Substitutions in an antibody Fv modelled against a bacterial carrier domain

The target is a carrier domain-containing protein from an Acidobacteriota bacterium, and the sequence used may be just one domain of it. The site is largely helical and mixes acidic side chains with aliphatic ones.

Target sequence: MSSIEMVEDIKRLIIELKPEVAGKVNDEARLQSEIGLTSVEIIDLVIAAEDEFEIEIPDDDTGELMDATVLDLALRVKSLISV

Starting antibody Fv: VH: QVQLVQSGAEVKKPGSSVKVSCKASGGSLRKEFISWVRQAPGQGLEWMGWIVRTFKKENYAQKFQGRVIITADESSNTAYMELNSLKSEDTAVYYCAKMYKGYYVRGSPDRYNFFDIWGQGTMVTVSS VL: DIVLTQTPLSLPVSLGDQASISCRSSQSLLGSNGNTLLHWYLQKPGQSPKLLIYKVSNRESGVPDRFSGSGSGTDFTLKISRVEAEDLGVYFCSQANQDPIVTFGAGTKLELK

Predicted complex (target, then binder):
């Protein structure tokens, strides 16, 4: 799966979880400060990504994801998928 | 099936602290929202706060802010609630409960947010 | 925080009666995402609370069809069409629309006359 495909998948997850932010979702947008997801919504997003892609994000990394960009999250998820 | 088993009843003196444990079996607490809810004798249910271990994120009801500490430990699959500066009105049964938020399924963004699994409760008695 | 007001606080019944319990919210529970996270729990004597009805009207697995939930906005109702002995206990409504905050009604004790 390419980085481009993963970014599009993450955007789809965000929009499915919170449709009203669709117009704010782009590769470089920060999840909390720019898209406006709450901490709980970002936790829900990360858990949804773990379920969808069958991965487990290391505990040391989860705090950094709270205001990561869409691209940052996508690259992290992609890095955890087995090759 | 996930089960939550709590530590035993405690008798405490005013001004002391209590720490109640909530051990999960049949499933991991890693990404679960674990709440603590208390019930004074003959009274209703009072939500105290929650934790999600993998995000090291907790939130407390305003009433308990500054007195309650909720923690979780992955290696033991156990959540904890510590209540400090105990008073007689803190005499209650303390429950841990797991929130079911829903499992993500593509195209089905339903949310639930109900407590599906409860521990058996821990009686904490505060008396002089 | 959203306040839930339950009425009545005590509901004496005979077995076989219909029972009706009201839960009123201080704010509308119609979330921006369309979810109404109003739930009902039953606590039988000496037991932990158990989920009965979720999202206003959906029965949890194993809950008899004599239980029904209804309502919208600020006004919600739990009905039991024919009360049985196993239905006795305290009924709590709860809301989770202010995620992560959860609040409960004060409870309605369903008891024999």
């Amino acid at each position: 799966m390419s980085s481009i495909e993963m970014v599009e998948d993450i955007k789809r997850l965000i929009i499915e979880l919170k449709p009203e932010v669709a117009g704010k979702v782009n590769d470089e947008a920060r999840l909390q400060s720019e898209i406006g997801l709450t901490s709980v919504e970002i936790i829900d997003l990360v858990i949804a990504a773990e379920d969808e892609f069958e991965i487990e994000i290391p505990d040391d990394d989860t705090g950094e994801l709270m205001d990561a960009t869409v691209l940052d999250l996508a690259l992290r998820v992609k890095s955890l998928i087995s090759v | 099936q996930v089960q939550l088993v709590q530590s035993g009843a405690e008798v405490k003196k005013p001004g002391s602290s209590v720490k109640v444990s909530c051990k999960a079996s049949g499933g991991s607490l890693r990404k679960e929202f674990i709440s603590w809810v208390r019930q004074a004798p003959g009274q209703g249910l009072e939500w105290m706060g929650w934790i999600v271990r993998t995000f090291k994120k907790e939130n407390y009801a305003q009433k308990f802010q500054g007195r309650v500490i909720i923690t979780a430990d992955e290696s033991s699959n156990t959540a904890y609630m510590e209540l400090n500066s105990l008073k007689s009105e803190d005499t209650a049964v303390y429950y841990c409960a797991k929130m079911y938020k829903g499992y993500y399924v593509r195209g089905s963004p339903d949310r639930y947010n109900f407590f599906d699994i409860w521990g058996q409760g821990t009686m904490v008695t505060v008396s002089s | 925080d959203i306040v839930l007001t339950q009425t009545p606080l005590s509901l004496p019944v005979s077995l076989g009666d219909q029972a009706s319990i009201s839960c009123r919210s201080s704010q509308s529970l119609l979330g921006s995402n369309g979810n109404t996270l109003l739930h009902w729990y039953l606590q039988k004597p000496g037991q932990s609370p158990k989920l009965l009805i979720y999202k206003v009207s959906n029965r949890e697995s194993g809950v008899p069809d004599r239980f029904s939930g209804s309502g919208s906005g600020t006004d919600f109702t739990l009905k039991i069409s024919r009360v049985e002995a196993e239905d006795l206990g305290v009924y709590f409504c709860s809301q989770a629309n202010q995620d992560p905050i959860v609040t409960f009604g004060a409870g309605t004790k369903l008891e024999l006359k």

Residues are numbered sequentially along each chain, without an antibody numbering scheme. All structures and outcomes here are computed, and real binding may differ. Each step alters the running best, initially the starting design, and is compared with it. A substitution carries forward only where stated.

1. Heavy-chain Lys101 to Ala replaces a residue in CDR-H3 that forms a salt bridge with target Asp44. The result is a large predicted loss. The variant cannot be placed reliably on the target, so its contacts are unknown, but a positive charge here probably helps anchor the complex.

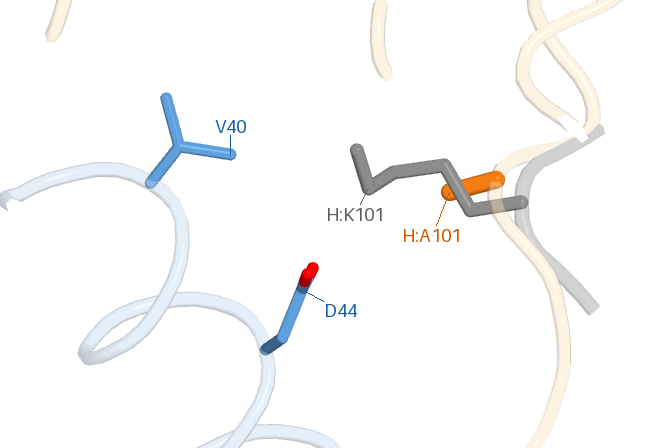
Heavy-chain Lys101 (gray) to Ala (orange), with the variant laid onto the earlier pose and target Val40 and Asp44 in blue. Dashes in these pictures mark polar contacts in a single prediction; the discussion ignores those that don't recur across predictions.

2. Light-chain Pro100 to Leu alters a CDR-L3 residue resting against target Val40. The calculation favors the change, and it enters the running best. Leucine keeps the contact, and its flexible aliphatic side chain may fit the valine better. Light-chain Asp99 also no longer lies near target Asp44, which may relieve repulsion.

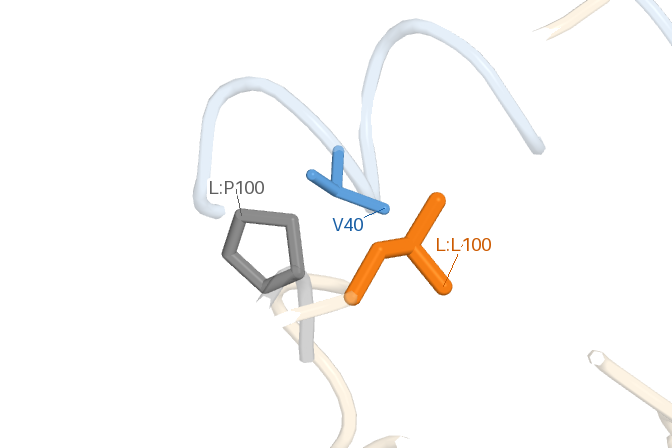
Light-chain Pro100 to Leu, beside target Val40.

3. Heavy-chain Lys101 to Arg exchanges the partner of target Asp44 for another basic residue. This is predicted to stabilize the complex and is carried forward. The salt bridge persists, perhaps better served by arginine's broad guanidinium group. Elsewhere, heavy-chain Arg30 pairs with target Glu50 and heavy-chain Lys31 reaches target Ile47 and Asp51, although heavy-chain Lys57 leaves target Met66.

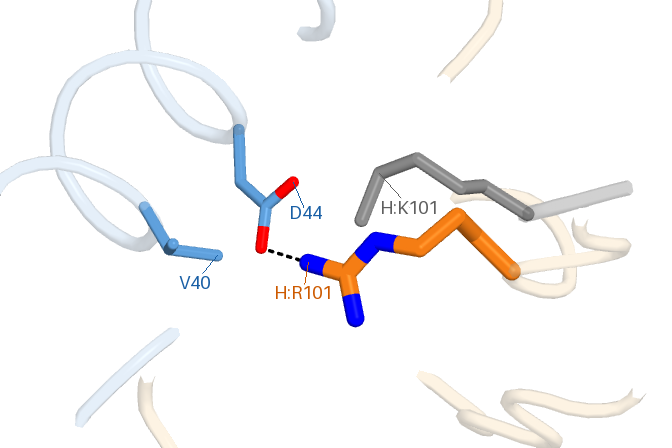
Heavy-chain Lys101 to Arg, with target Val40 and Asp44.

4. Heavy-chain Phe55 to Lys replaces a CDR-H2 ring lying against target Ile43, Val46, Ile47, Thr62 and Met66. The variant is expected to be a weaker binder. Lysine gives up those contacts and only grazes target Asp59. Although the target is acidic overall, this patch is mostly nonpolar and seems poorly suited to a charge.

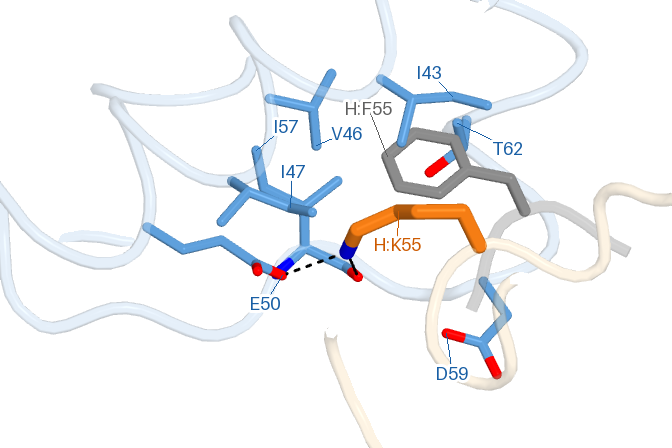
Heavy-chain Phe55 to Lys, among target residues including Ile43, Val46, Ile47, Asp59 and Thr62.

5. Heavy-chain Tyr104 to Arg changes a CDR-H3 residue that touches target Leu13, Leu17 and Ala48 and both rests against and hydrogen-bonds to Glu16. The prediction is essentially unchanged. Arginine finds no lasting partner, and the contacts do not explain why losing the tyrosine costs so little.

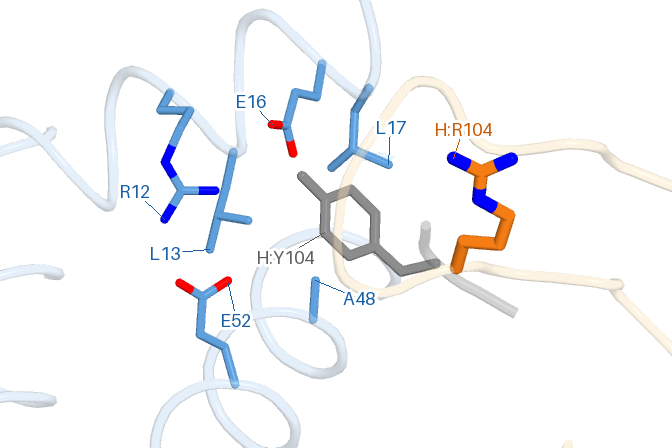
Heavy-chain Tyr104 to Arg, near target Leu13, Glu16, Leu17 and Ala48.

6. Heavy-chain Phe33 to Ile exchanges a CDR-H1 ring that contacts target Ile43 for a branched side chain. By the model, this variant is less likely to bind. Isoleucine makes no consistent contact with the target, which suggests that the position needs reach as well as hydrophobicity.

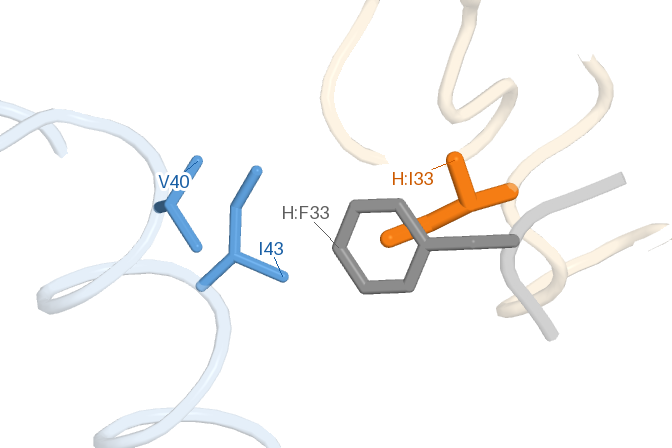
Heavy-chain Phe33 to Ile, with target Val40 and Ile43.

7. Heavy-chain Arg106 to Gly removes a CDR-H3 side chain lying against the similarly charged target Arg12. The calculation shows no clear preference. Glycine has no persistent target contact, so relief from repulsion may roughly cancel the lost packing.

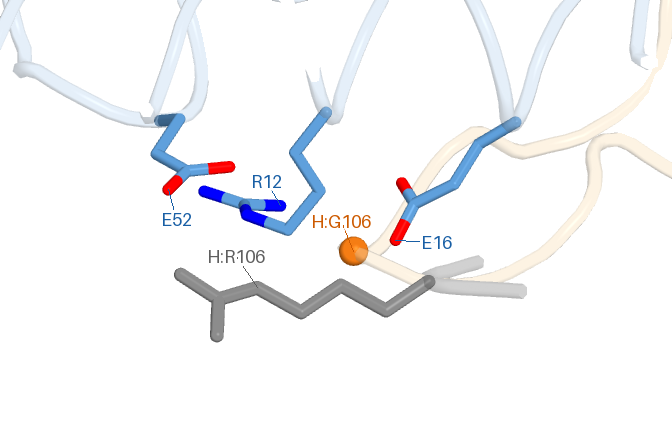
Heavy-chain Arg106 to Gly, with target Arg12, Glu16 and Glu52.

8. Heavy-chain Thr54 to Met alters a CDR-H2 residue that hydrogen-bonds to target Asp59 and, through its backbone, to Thr62. A large predicted gain follows, and Met54 joins the running best. Methionine keeps the backbone bond and takes over the contact with target Ile47 from heavy-chain Phe55. Covering this nonpolar surface with a long, pliable side chain apparently outweighs losing both the hydrogen bond to Asp59 and that residue's salt bridge with heavy-chain Arg53.

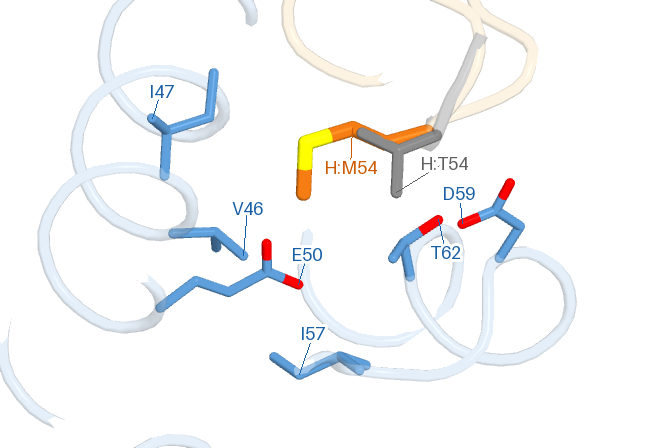
Heavy-chain Thr54 to Met, among target residues including Ile47, Asp59 and Thr62.

9. Heavy-chain Arg30 to Asp reverses a charge in CDR-H1, where arginine forms salt bridges with target Glu50, Glu56 and Asp59 and hydrogen-bonds to the backbone of Ile57. The reversal is predicted to destabilize the complex. Aspartate holds none of these partners and is probably repelled by the acidic cluster. Neighboring heavy-chain Lys31 also loses target Ile47 and Asp51.

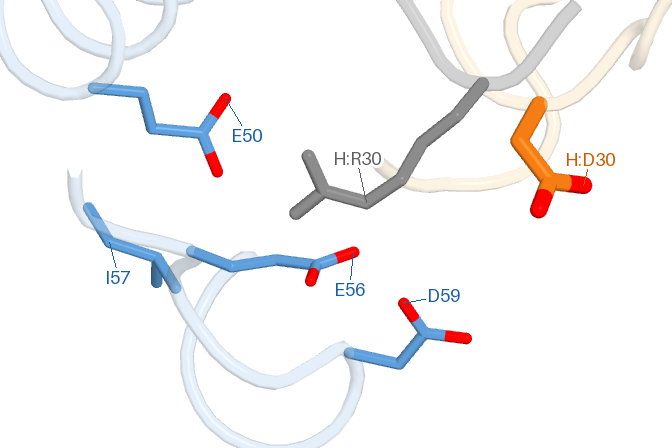
Heavy-chain Arg30 to Asp, with target Glu50, Glu56, Ile57 and Asp59.

10. Light-chain Leu100 to Phe puts an aromatic ring where leucine meets target Val40. The calculation disfavors it. The ring still touches Val40, and light-chain Asp99 gains a hydrogen bond to target Thr38, so the contacts alone do not account for the result. A bulky, flat side chain may simply fit less well.

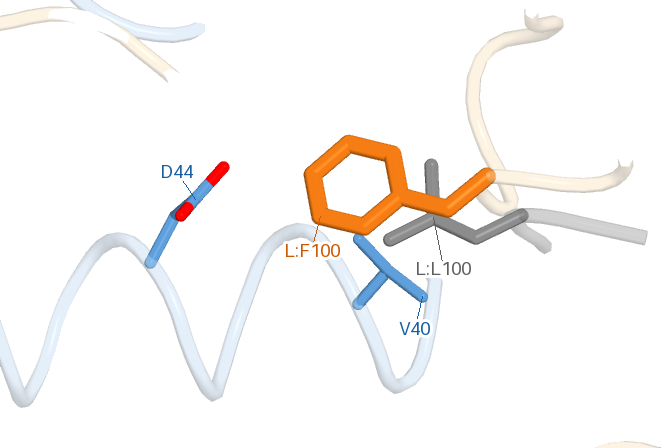
Light-chain Leu100 to Phe, with target Val40 and Asp44.

11. Heavy-chain Arg30 to Met places a long, neutral side chain where arginine engages target Glu50, Glu56, Asp59 and the Ile57 backbone. The predicted loss is large. Methionine settles on no target residue, heavy-chain Lys31 loses target Asp51, and both Lys31 and heavy-chain Met54 leave target Ile47. Length without charge appears insufficient, though the contacts do not show why the penalty exceeds that for aspartate.

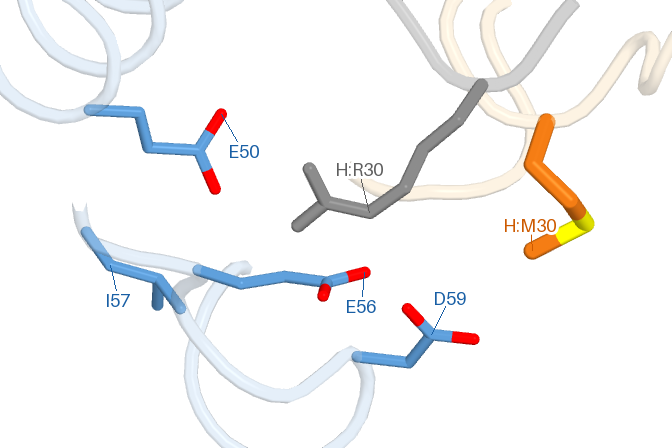
Heavy-chain Arg30 to Met, with target Glu50, Glu56, Ile57 and Asp59.

12. Heavy-chain Phe55 to Ile replaces the ring that now covers target Ile43, Val46, Thr62 and Met66. Weaker binding is expected. Isoleucine retains these contacts except for Val46. Together with the lysine variant, this suggests that the patch prefers a side chain that is both nonpolar and large enough to span it.

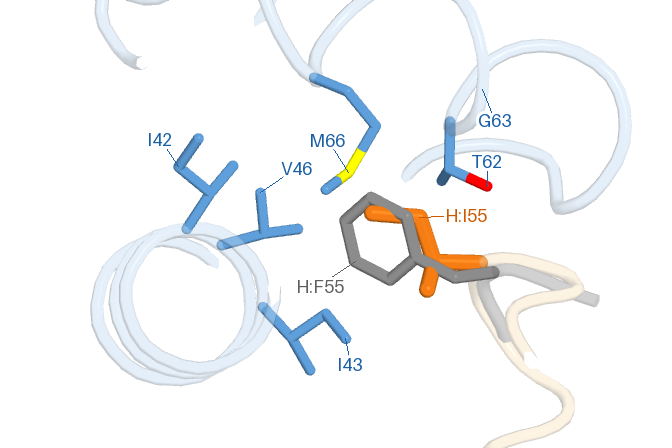
Heavy-chain Phe55 to Ile, among target residues including Ile43, Val46, Thr62 and Met66.

13. Heavy-chain Arg30 to Lys changes the basic group that meets target Glu50, Glu56, Asp59 and the Ile57 backbone. The model rates this variant less likely to bind. Lysine keeps all these partners but Glu50, while the salt bridges from heavy-chain Lys31 to target Asp51 and from heavy-chain Lys56 to target Asp60 disappear. Arginine's longer reach and wider charged group probably serve the cluster better.

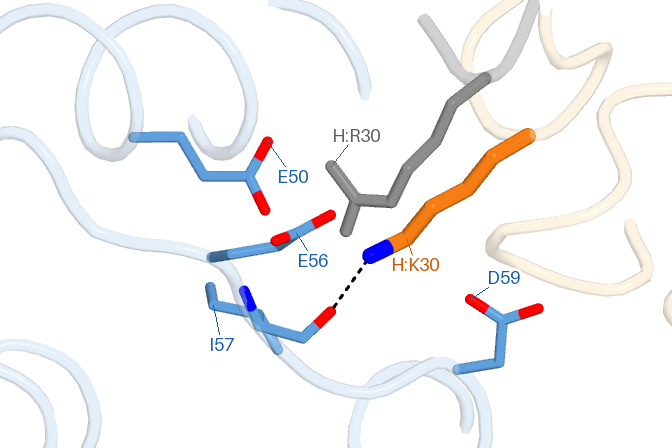
Heavy-chain Arg30 to Lys, with target Glu50, Glu56, Ile57 and Asp59.

14. Heavy-chain Gly107 to Val adds a side chain where the CDR-H3 backbone hydrogen-bonds to target Glu16. Predicted binding stays about level. Valine trades that bond for packing against target Leu13, Glu16, Leu17 and Ala48. Losses elsewhere may offset the new packing, as heavy-chain Tyr104 leaves target Leu17 and heavy-chain Phe33 leaves target Val40.

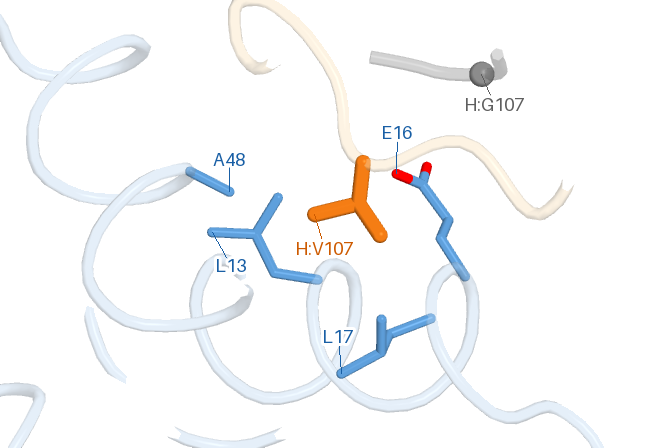
Heavy-chain Gly107 to Val, with the old binder laid onto the new pose beside target Leu13, Glu16, Leu17 and Ala48.

15. Heavy-chain Trp50 to Leu replaces a CDR-H2 indole ring that rests on target Val40. The substitution is disfavored by the calculation. Leucine makes no regular contact, presumably because it is too short, and heavy-chain Lys57 also parts from target Ile43.

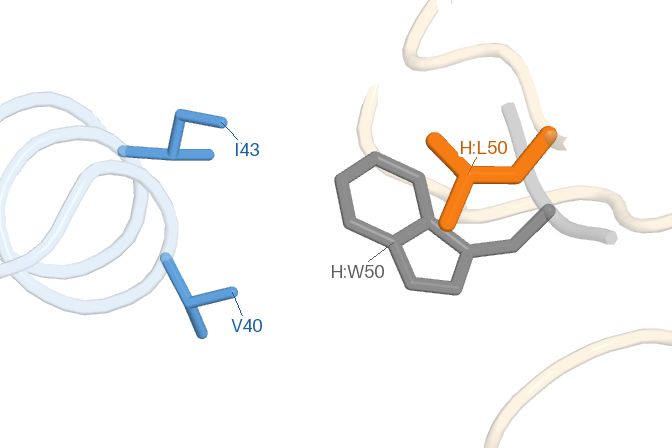
Heavy-chain Trp50 to Leu, with target Val40 and Ile43.

16. Heavy-chain Phe33 to Lys introduces a charge where the ring now touches target Val40 and Ile43. The outcome is a predicted loss. Lysine abandons both and pairs with target Asp44, while heavy-chain Arg101 switches from Asp44 to target Asp51. The variant seems to sacrifice nonpolar packing to reach an acid that already has partners.

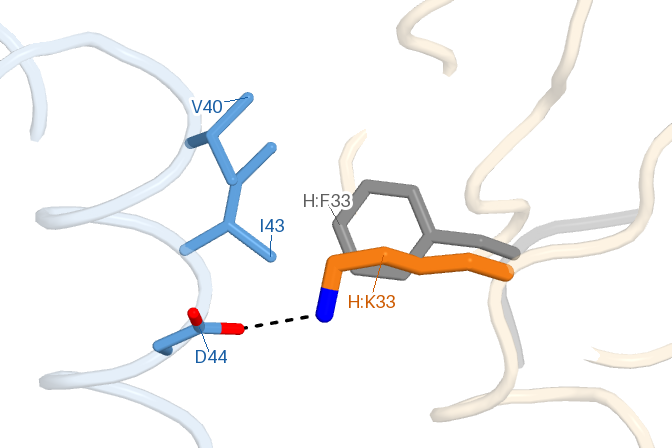
Heavy-chain Phe33 to Lys, with target Val40, Ile43 and Asp44.

The best design overall is the one reached in step 8, combining light-chain Pro100 to Leu with heavy-chain Lys101 to Arg and Thr54 to Met. It is expected to be a much stronger binder than the starting design, and its interface is predicted with confidence.

Final sequence: VH: QVQLVQSGAEVKKPGSSVKVSCKASGGSLRKEFISWVRQAPGQGLEWMGWIVRMFKKENYAQKFQGRVIITADESSNTAYMELNSLKSEDTAVYYCAKMYRGYYVRGSPDRYNFFDIWGQGTMVTVSS VL: DIVLTQTPLSLPVSLGDQASISCRSSQSLLGSNGNTLLHWYLQKPGQSPKLLIYKVSNRESGVPDRFSGSGSGTDFTLKISRVEAEDLGVYFCSQANQDLIVTFGAGTKLELK

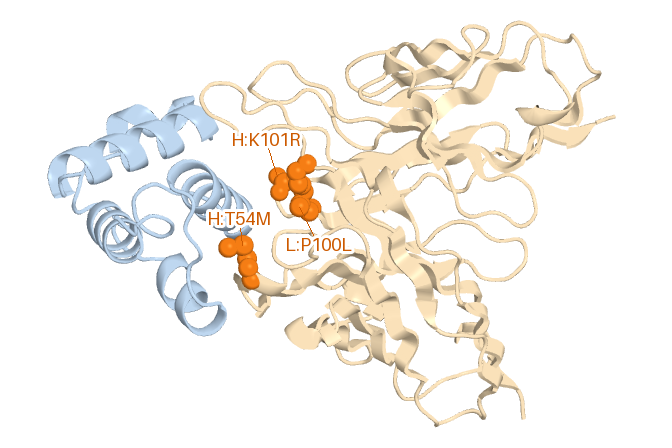
The final complex, with the target in pale blue, the binder in pale orange and the side chains that differ from the start as orange spheres.

The predictions favor a binder that covers the target's nonpolar surface and meets the surrounding acids with positive charge. Target Val40 and Ile43 are best served by aromatic rings at heavy-chain positions 33 and 50, with leucine preferred over proline or phenylalanine at light-chain position 100. Heavy-chain Phe55 spans target Ile43, Val46, Thr62 and Met66, while a long, flexible methionine at heavy-chain position 54 reaches target Ile47 and brings the largest predicted gain. Arginine is preferred over lysine both at heavy-chain position 101, facing target Asp44, and at heavy-chain position 30, facing target Glu50, Glu56 and Asp59.

By the same predictions, the changes to avoid are removing either of those positive charges, shrinking the aromatic side chains, and putting lysine in place of the rings at heavy-chain positions 33 and 55. Heavy-chain positions 104, 106 and 107, near the target helix bearing Arg12 and Glu16, tolerate the substitutions tried but show no predicted benefit from them.